User: The target is a probable addiction module antidote protein from the Telluria group: MTVKTQTSQPHDEVVADMLRSDPEFRAAMINEVMLDGDHADMLILLRQLTLAEGGMKVIAERTGLNETALYRLMSAKGNPSLKNFSKLLDSLNLQLAVVAKRETVAA

The starting nanobody is: QVQLQESGGGLVQPGGSLRLSCAASGRIGSRSFMSWFRQAPGKEREFVAVARWRRSSAFYADSVQGRFTVSRDDAKNTVYLQMNSLKPEDTAVYYCAILNIDEDGYSDLYWGQGTQVTVSA

Structure prediction before any mutation:
């Protein structure tokens, strides 16, 4: 059965639920945003991941950062330090990895 | 309002190929992702592939990596899933979805109706 999700809700629970229930989708979304997204896209996605992991209070406890700081860090205008970004990823059971970009063979 | 229509499913023998299409109508924003999911009988819906709506790159579930390829035709607002080297375990209803996550934390999700893919000897 195909169901369209109502878009009038003020909460971001629909995508958070998908991220929670499908680990491969979760990883793929992160990788796609890291590859092609801008800074704001990544921070907003991390907010969705925080909701998927039990909310801002849970992540605050894991990182040692307060909830207000986390909300500001994960907004479109956030600018976390690399140290805080790494703590956030670690709290979500993620780590940064670097891969070489693919070369495109000209036709 | 976004509406999605999948097509291209069918019956195919193991090792065969199919190309699914997902035609979108309506305005699709810059933050949108296009994703393919599938659901086999008696199982939960599972991820297949995702790409940023207007980008060429895509990421795939491990089970389809190297066999499935996403492509798109932006002029037609259509995304394709090329499925090669099909296996019986690829049998499922395939769904396309459009996802958006805005700056204020709201999310929008639109699903197509699904198209059946059956891989059987």
């Amino acid at each position: 059965m195909t169901v369209k999700t109502q878009t009038s809700q003020p909460h971001d629970e629909v995508v958070a639920d998908m991220l929670r229930s499908d680990p491969e989708f979760r990883a793929a979304m992160i990788n796609e945003v890291m590859l092609d997204g801008d800074h704001a896209d990544m921070l907003i996605l991390l907010r969705q991941l925080t909701l998927a992991e039990g909310g801002m209070k849970v992540i605050a406890e894991r990182t040692g950062l307060n909830e207000t700081a986390l909300y500001r860090l994960m907004s479109a205008k956030g600018n976390p330090s690399l140290k805080n970004f790494s703590k956030l990823l670690d709290s979500l059971n993620l780590q940064l990895a670097v891969v070489a970009k693919r070369e495109t063979v000209a036709a | 309002q976004v509406q999605l229509q999948e097509s291209g499913g069918g019956l195919v023998q193991p090792g065969g190929s199919l190309r699914l299409s997902c035609a979108a109508s309506g305005r699709i924003g810059s933050r949108s992702f296009m994703s393919w999911f599938r659901q086999a009988p008696g199982k939960e819906r599972e991820f297949v592939a995702v790409a940023r709506w207007r980008r060429s790159s895509a990421f795939y579930a491990d089970s389809v990596q190297g066999r499935f390829t996403v492509s798109r035709d932006d002029a037609k607002n259509t995304v394709y899933l090329q499925m090669n080297s099909l296996k019986p375990e690829d049998t499922a209803v395939y769904y396309c979805a459009i996802l958006n996550i805005d700056e204020d934390g709201y999310s929008d999700l639109y699903w197509g109706q699904g198209t059946q893919v059956t891989v059987s000897a």

How does it sit?

Expert: Its framework residues F37, F47 and W111 cover a patch around target M18 and F25. CDR1 and CDR2 face acidic target residues E32, D36 and D41, while CDR3 reaches target V14, V15, I44 and Q48. Numbering runs sequentially along each chain, not by an antibody scheme. All structures and binding effects here are computed, with no experimental test.

User: Binder S35 and L99 only graze target F25. Would S35Y/L99K outcompete the starting design?

Expert: No, it is predicted to lose badly. No reliable pose emerges, so new contacts are unknown. A bulky ring or a charge may fit poorly beside this hydrophobic patch.

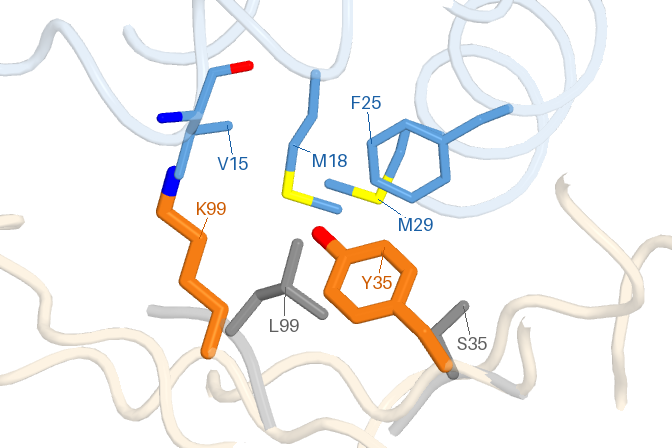
S35Y/L99K laid onto the earlier pose, with old side chains gray, new ones orange, and target V15, M18, F25 and M29 blue. The close-ups each come from a single predicted structure, whose polar contacts are dashed; the discussion ignores those that don't recur across predictions.

User: Binder S35 grazes target F25, F59 lines the target helix from A28 to L35, I101 meets target I44 and Q48, and L109 covers target V14 and M18. Tell me if S35H/F59Y/I101Y/L109F compromises binding.

Expert: Yes, predicted binding is severely compromised, and the mutant cannot be placed with confidence. Every side chain grows, so crowding is plausible.

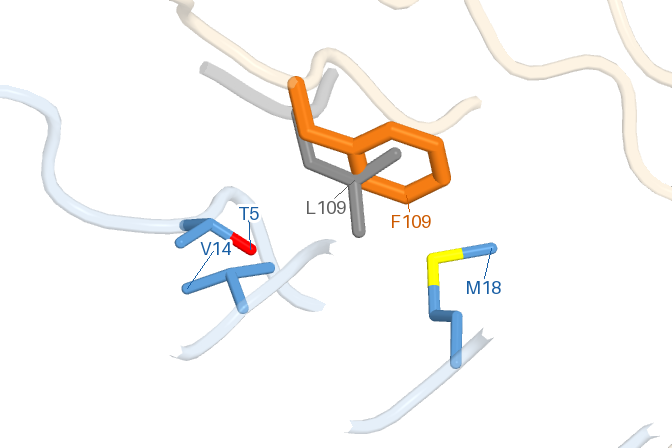
L109F laid onto the earlier pose, near target T5, V14 and M18.

User: Binder R31 pairs with target D41, S57 hydrogen-bonds to target E32, and S35 and D108 brush target F25 and T7, respectively. Following R31E/S35A/S57G/D108N, how does binding compare?

Expert: It is modelled as comparable, so the baseline stays. Binder E31 faces like charges at target D36, D38 and D41, and G57 loses the hydrogen bond. A new salt bridge from binder R55 to target E32 may compensate.

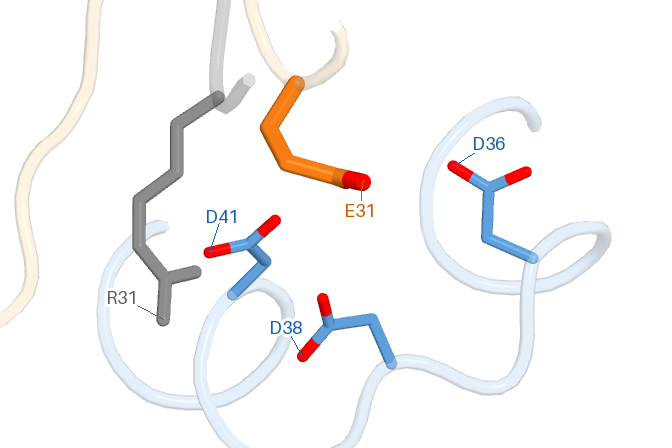
R31E near target D36, D38 and D41, with the old binder laid onto the new pose.

User: Binder F33 rests against target M29, E32 and V33, and S107 against target V15. Could F33R/S107T boost binding?

Expert: Yes, a boost is predicted, and this becomes the baseline. The pose shifts, with R33 forming salt bridges to target E32 and D41, and T107 hydrogen-bonding to target D12. Either may help by giving acidic groups a polar partner.

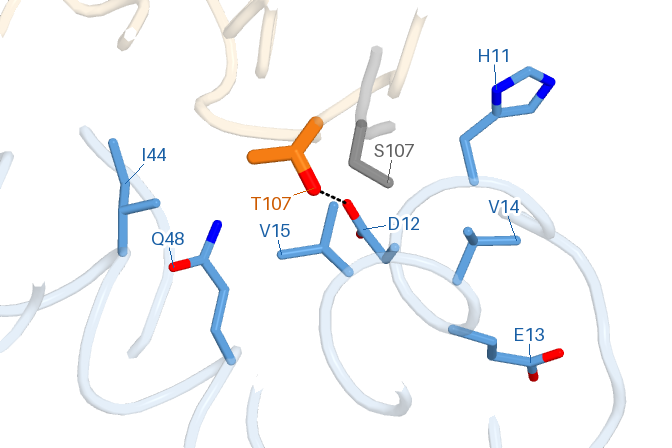
S107T with target residues including H11, D12, V15 and Q48.

User: Binder R52 pairs with target D41, L99 touches target V15 and F25, I101 target I44, and D108 target H11. Does R52K/L99I/I101T/D108S raise, lower or preserve binding?

Expert: It raises predicted binding, and all four mutations carry forward. K52 keeps the salt bridge and adds hydrogen bonds with target E32 and the D36 backbone, while I99 nestles against target F25 and M29. T101 and S108 lose contact, so better fit at 52 or 99 seems the likelier cause.

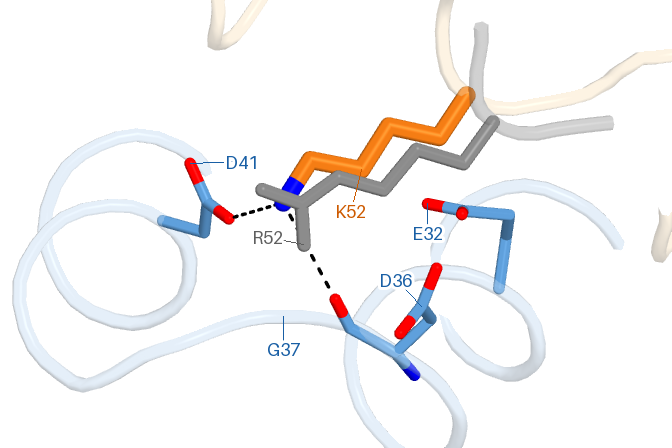
R52K with target E32, D36, G37 and D41.

User: Binder R33 bridges target E32 and D41, G105 has a backbone hydrogen bond with target R47, T107 makes only glancing contacts, and L109 covers target V14 and M18. Would R33I/G105E/T107N/L109Y outcompete the baseline?

Expert: No, it is expected to lose by a wide margin. N107 and Y109 both engage target H11, but that probably cannot repay the lost salt bridges at 33 and hydrogen bond at 105.

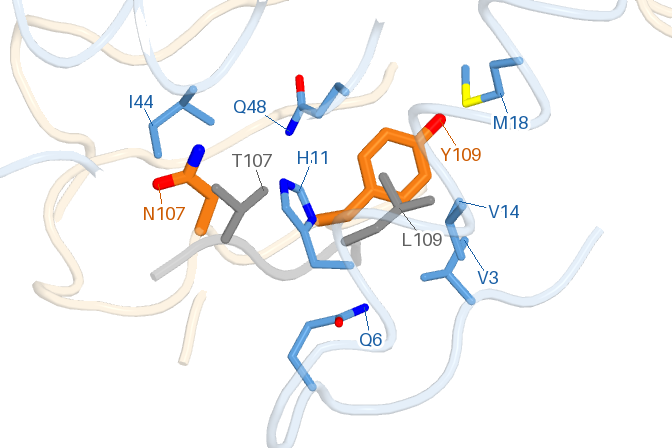
T107N/L109Y with target residues including V3, H11, V14 and M18.

User: Binder R31 pairs with target D38 and D41, and K52 with target D41; G105 bonds to target R47, and L109 covers target V14 and M18. Tell me if R31K/K52N/G105W/L109S compromises binding.

Expert: Yes, modelled binding weakens. In a shifted pose, K31 keeps its salt bridges and W105 reaches target V15 and Q48, but N52 loses its bridge, and both S109 and binder W111 come off target M18. Those losses may explain the decline.

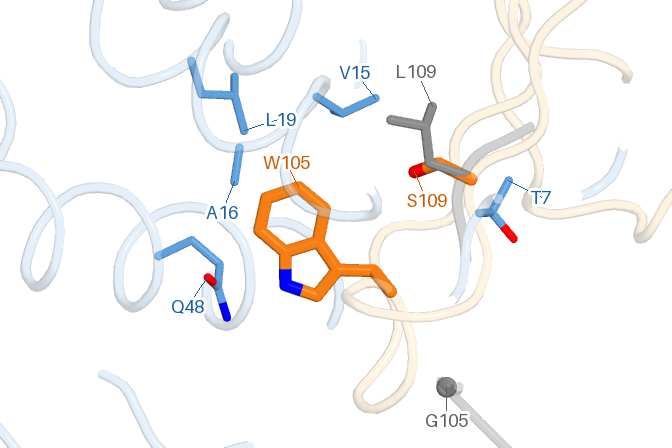
G105W/L109S near target V15, L19 and Q48, with the old binder laid onto the new pose.

User: Binder V50 sits on target A28 and S57 skims target L35, with R31 and L109 placed as before. Following R31Q/V50Y/S57L/L109N, how does binding compare?

Expert: It is predicted to be far worse, although Y50 spreads along the target helix from F25 to E32 and L57 meets target L35. Q31 loses the salt bridges and N109 trades target V14 and M18 for V15, which may outweigh the added packing.

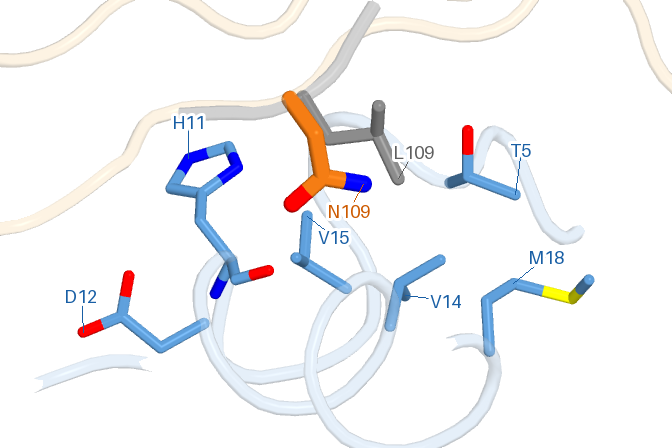
L109N with target residues including H11, V14, V15 and M18.

User: Binder R31 bridges target D38 and D41, while Y106 has no lasting contact. Could R31I/Y106F boost binding?

Expert: No, predicted binding falls sharply, and no dependable pose is found. Isoleucine may be a poor neighbour for the target aspartates, though Y106F could contribute.

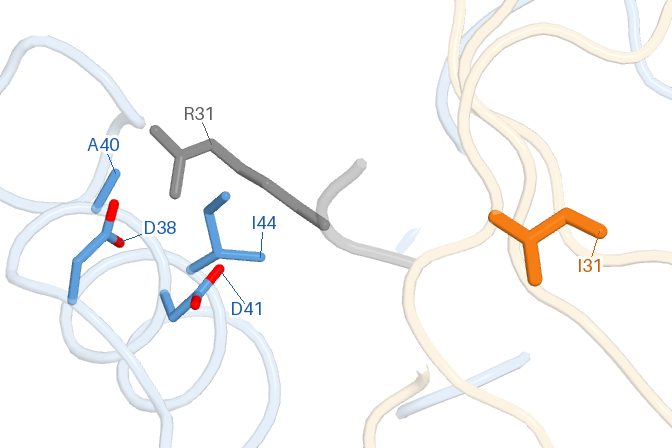
R31I laid onto the earlier pose, near target D38, A40, D41 and I44.

User: Binder G29, S56, Y106 and S108 all lack consistent target contacts. Does G29F/S56D/Y106N/S108D raise, lower or preserve binding?

Expert: It preserves computed binding, and the baseline stays. Only D108 finds a partner, hydrogen-bonding to target H11. The others remain off the interface, which probably explains their tolerance.

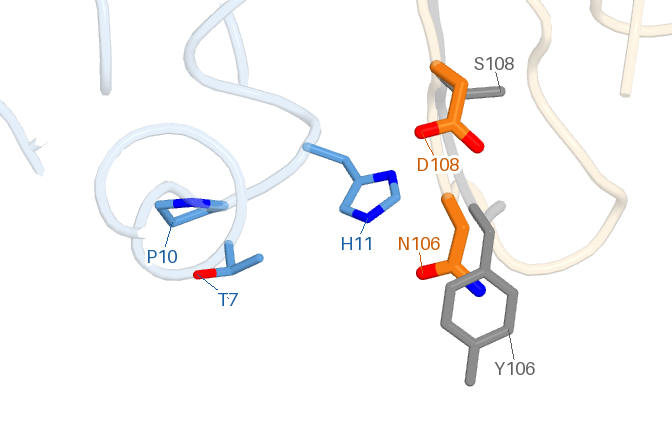
Y106N/S108D with target T7, P10 and H11.

User: Binder R33 bridges target E32 and D41, while S30, Y106 and S108 have no regular partners. Would S30N/R33Y/Y106N/S108E outcompete the baseline?

Expert: Plausibly not; they are modelled as evenly matched, so nothing carries forward. Y33 lies against target M29 and E32, and the others stay free. Aromatic packing may substitute for the salt bridges.

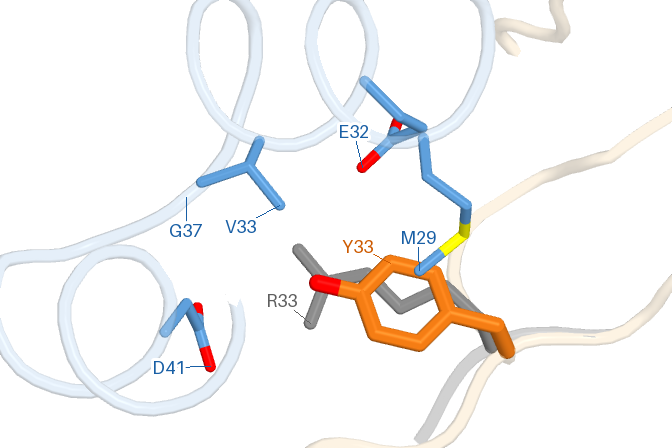
R33Y with target M29, E32, V33, G37 and D41.

User: Binder R55 forms a salt bridge with target D36, and Y106 remains unengaged. Tell me if R55H/Y106K compromises binding.

Expert: It doesn't; predicted binding strengthens, making this the baseline. H55 rests against target D36 and hydrogen-bonds to it, while K106 just brushes target Q9. Histidine may fit more neatly, or lysine may suit the acidic surface, but the contacts don't settle it.

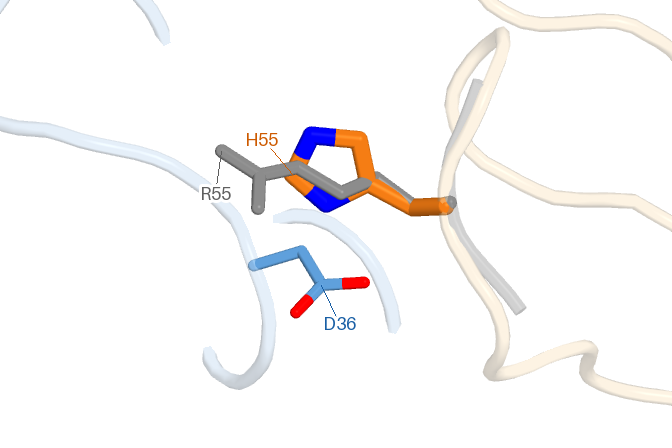
R55H with target D36.

User: Binder R31 bridges target D38 and D41, S57 skims target L35 and D36, I99 meets target F25 and M29, and T107 grazes target D12 and Q48, among others. Following R31W/S57R/I99W/T107D, how does binding compare?

Expert: It is computed to be much worse. W31 settles on target A40, I44 and A76, R57 pairs with target D36, and W99 extends to target V15 and M18. However, the bridges at 31 disappear and D107 approaches target D12, so repulsion or excess bulk may dominate.

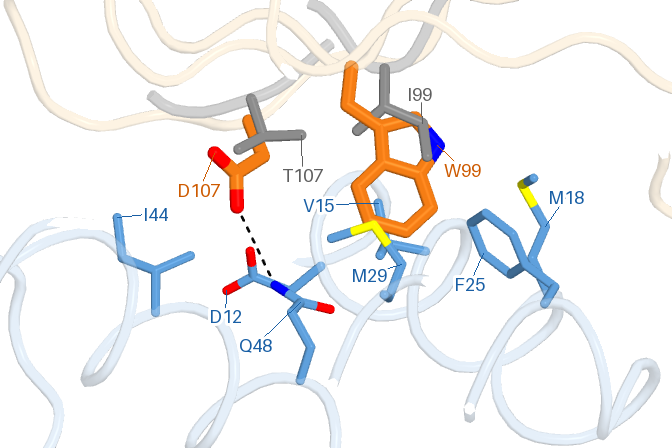
I99W/T107D with target residues including D12, M18, F25 and Q48.

User: Binder V50 touches target A28, and F59 lies along target A28, N31, E32 and L35. Could V50G/F59Y boost binding?

Expert: No, it is expected to reduce binding greatly. Y59 keeps its packing and hydrogen-bonds to the backbone of target N31, but G50 loses target A28. Glycine may leave a cavity or loosen the strand, although Y59 could share the blame.

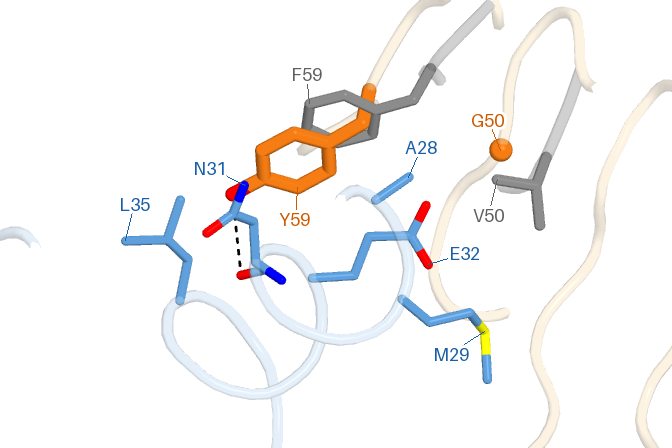
V50G/F59Y with target A28, M29, N31, E32 and L35.

User: Binder R31 and R33 together bridge target E32, D38 and D41, G105 bonds to target R47, and S108 now touches target H11. Does R31Y/R33S/G105T/S108L raise, lower or preserve binding?

Expert: It lowers predicted binding steeply. The pose shifts, with Y31 against target A40, D41 and I44, S33 against target M29, and T105 and L108 scarcely in contact. Removing both arginines from the acidic patch is a plausible cause.

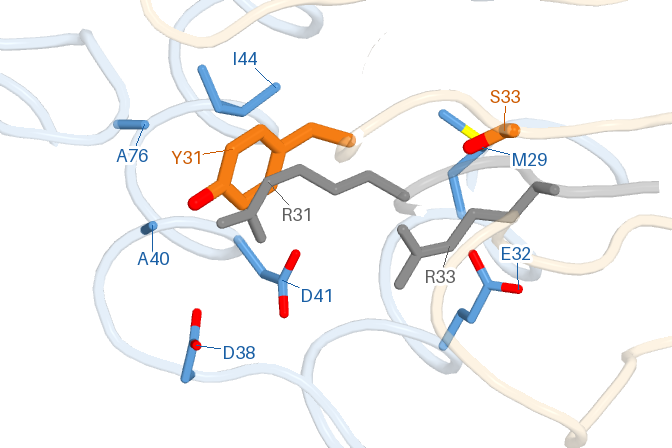
R31Y/R33S with target residues including M29, E32, D38 and D41.

User: Binder R31 and S108 have those same partners, while S57 and T107 touch the target only lightly. Would R31S/S57P/T107W/S108H outcompete the baseline?

Expert: No, it is predicted to fall far behind. With no trustworthy pose, the cause is uncertain, but proline might distort CDR2 or tryptophan crowd the interface.

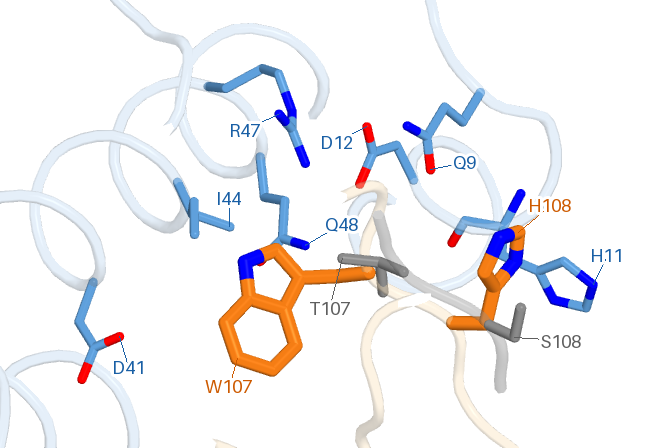
T107W/S108H laid onto the earlier pose, near target H11, D12, I44 and Q48.

User: Binder R31 bridges target D38 and D41, and T101 grazes target I44. Tell me if R31Y/T101N compromises binding.

Expert: Yes, modelled binding suffers heavily. Y31 lies on target A40 and I44, and N101 also meets I44. An uncharged ring may serve this acidic site poorly, or asparagine may be too polar for its neighbour.

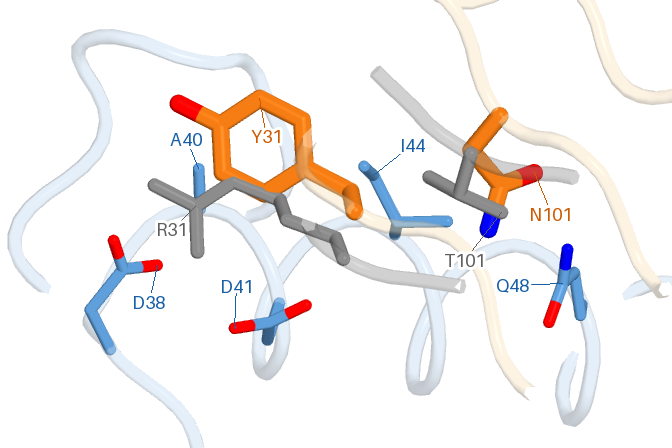
R31Y/T101N with target D38, A40, D41, I44 and Q48.

User: Binder R33 bridges target E32 and D41, R54 has no stable partner, K106 brushes target Q9, and T107 skims target Q48, among others. Following R33Y/R54G/K106N/T107S, how does binding compare?

Expert: It is predicted to be similar, so the baseline holds. Y33 covers target M29, E32 and V33 and hydrogen-bonds to target D41, while S107 bonds to target Q48. These gains may balance the lost salt bridges and binder I99's departure from target F25 and M29.

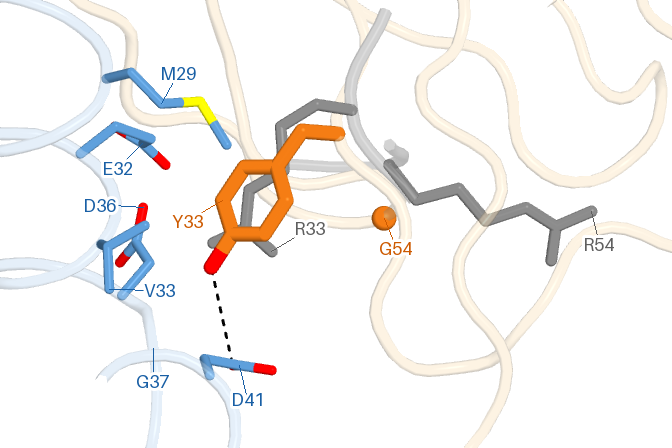
R33Y/R54G with target residues including M29, E32, V33 and D41.

User: Which design comes out best overall?

Expert: The one carrying F33R/R52K/R55H/L99I/I101T/Y106K/S107T/D108S, which has a confidently modelled interface and is predicted to bind far better than the start. Its sequence is: QVQLQESGGGLVQPGGSLRLSCAASGRIGSRSRMSWFRQAPGKEREFVAVAKWRHSSAFYADSVQGRFTVSRDDAKNTVYLQMNSLKPEDTAVYYCAIINTDEDGKTSLYWGQGTQVTVSA

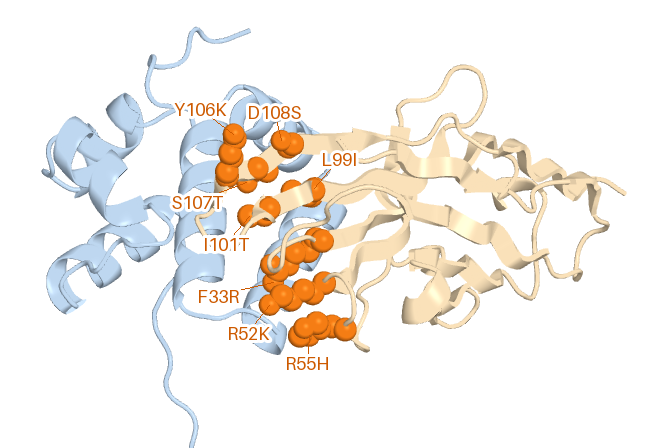
The whole final complex, with the target pale blue, the binder pale orange and side chains that differ from the start as orange spheres.

User: What does this target want from a binder?

Expert: The predictions favor positive charges and hydrogen-bonding groups facing target E32, D36, D38 and D41, supplied by binder R31, R33, K52 and H55. Position 33 appears to want a large side chain, since tyrosine holds level with arginine, whereas isoleucine and serine occur in large losses. Arginine is the safest choice at 31, where every uncharged replacement accompanies a steep decline. Yet the mutant containing R31E matches the starting design, so that charge is not always essential.

They also favor close hydrophobic packing on the target helices. Binder F37, F47, I99, L109 and W111 cover the surface around target V14, M18, F25 and M29, while binder V50 and F59 meet target A28. Binder G105 adds a backbone hydrogen bond with target R47.

The predictions argue against bulky rings at binder position 35 and against replacing V50, F59, G105 or L109, even when a mutant gains contacts. Binder positions 29, 30, 54, 56, 106 and 108 look more forgiving. Because every mutant combines several mutations, each of these preferences remains an inference.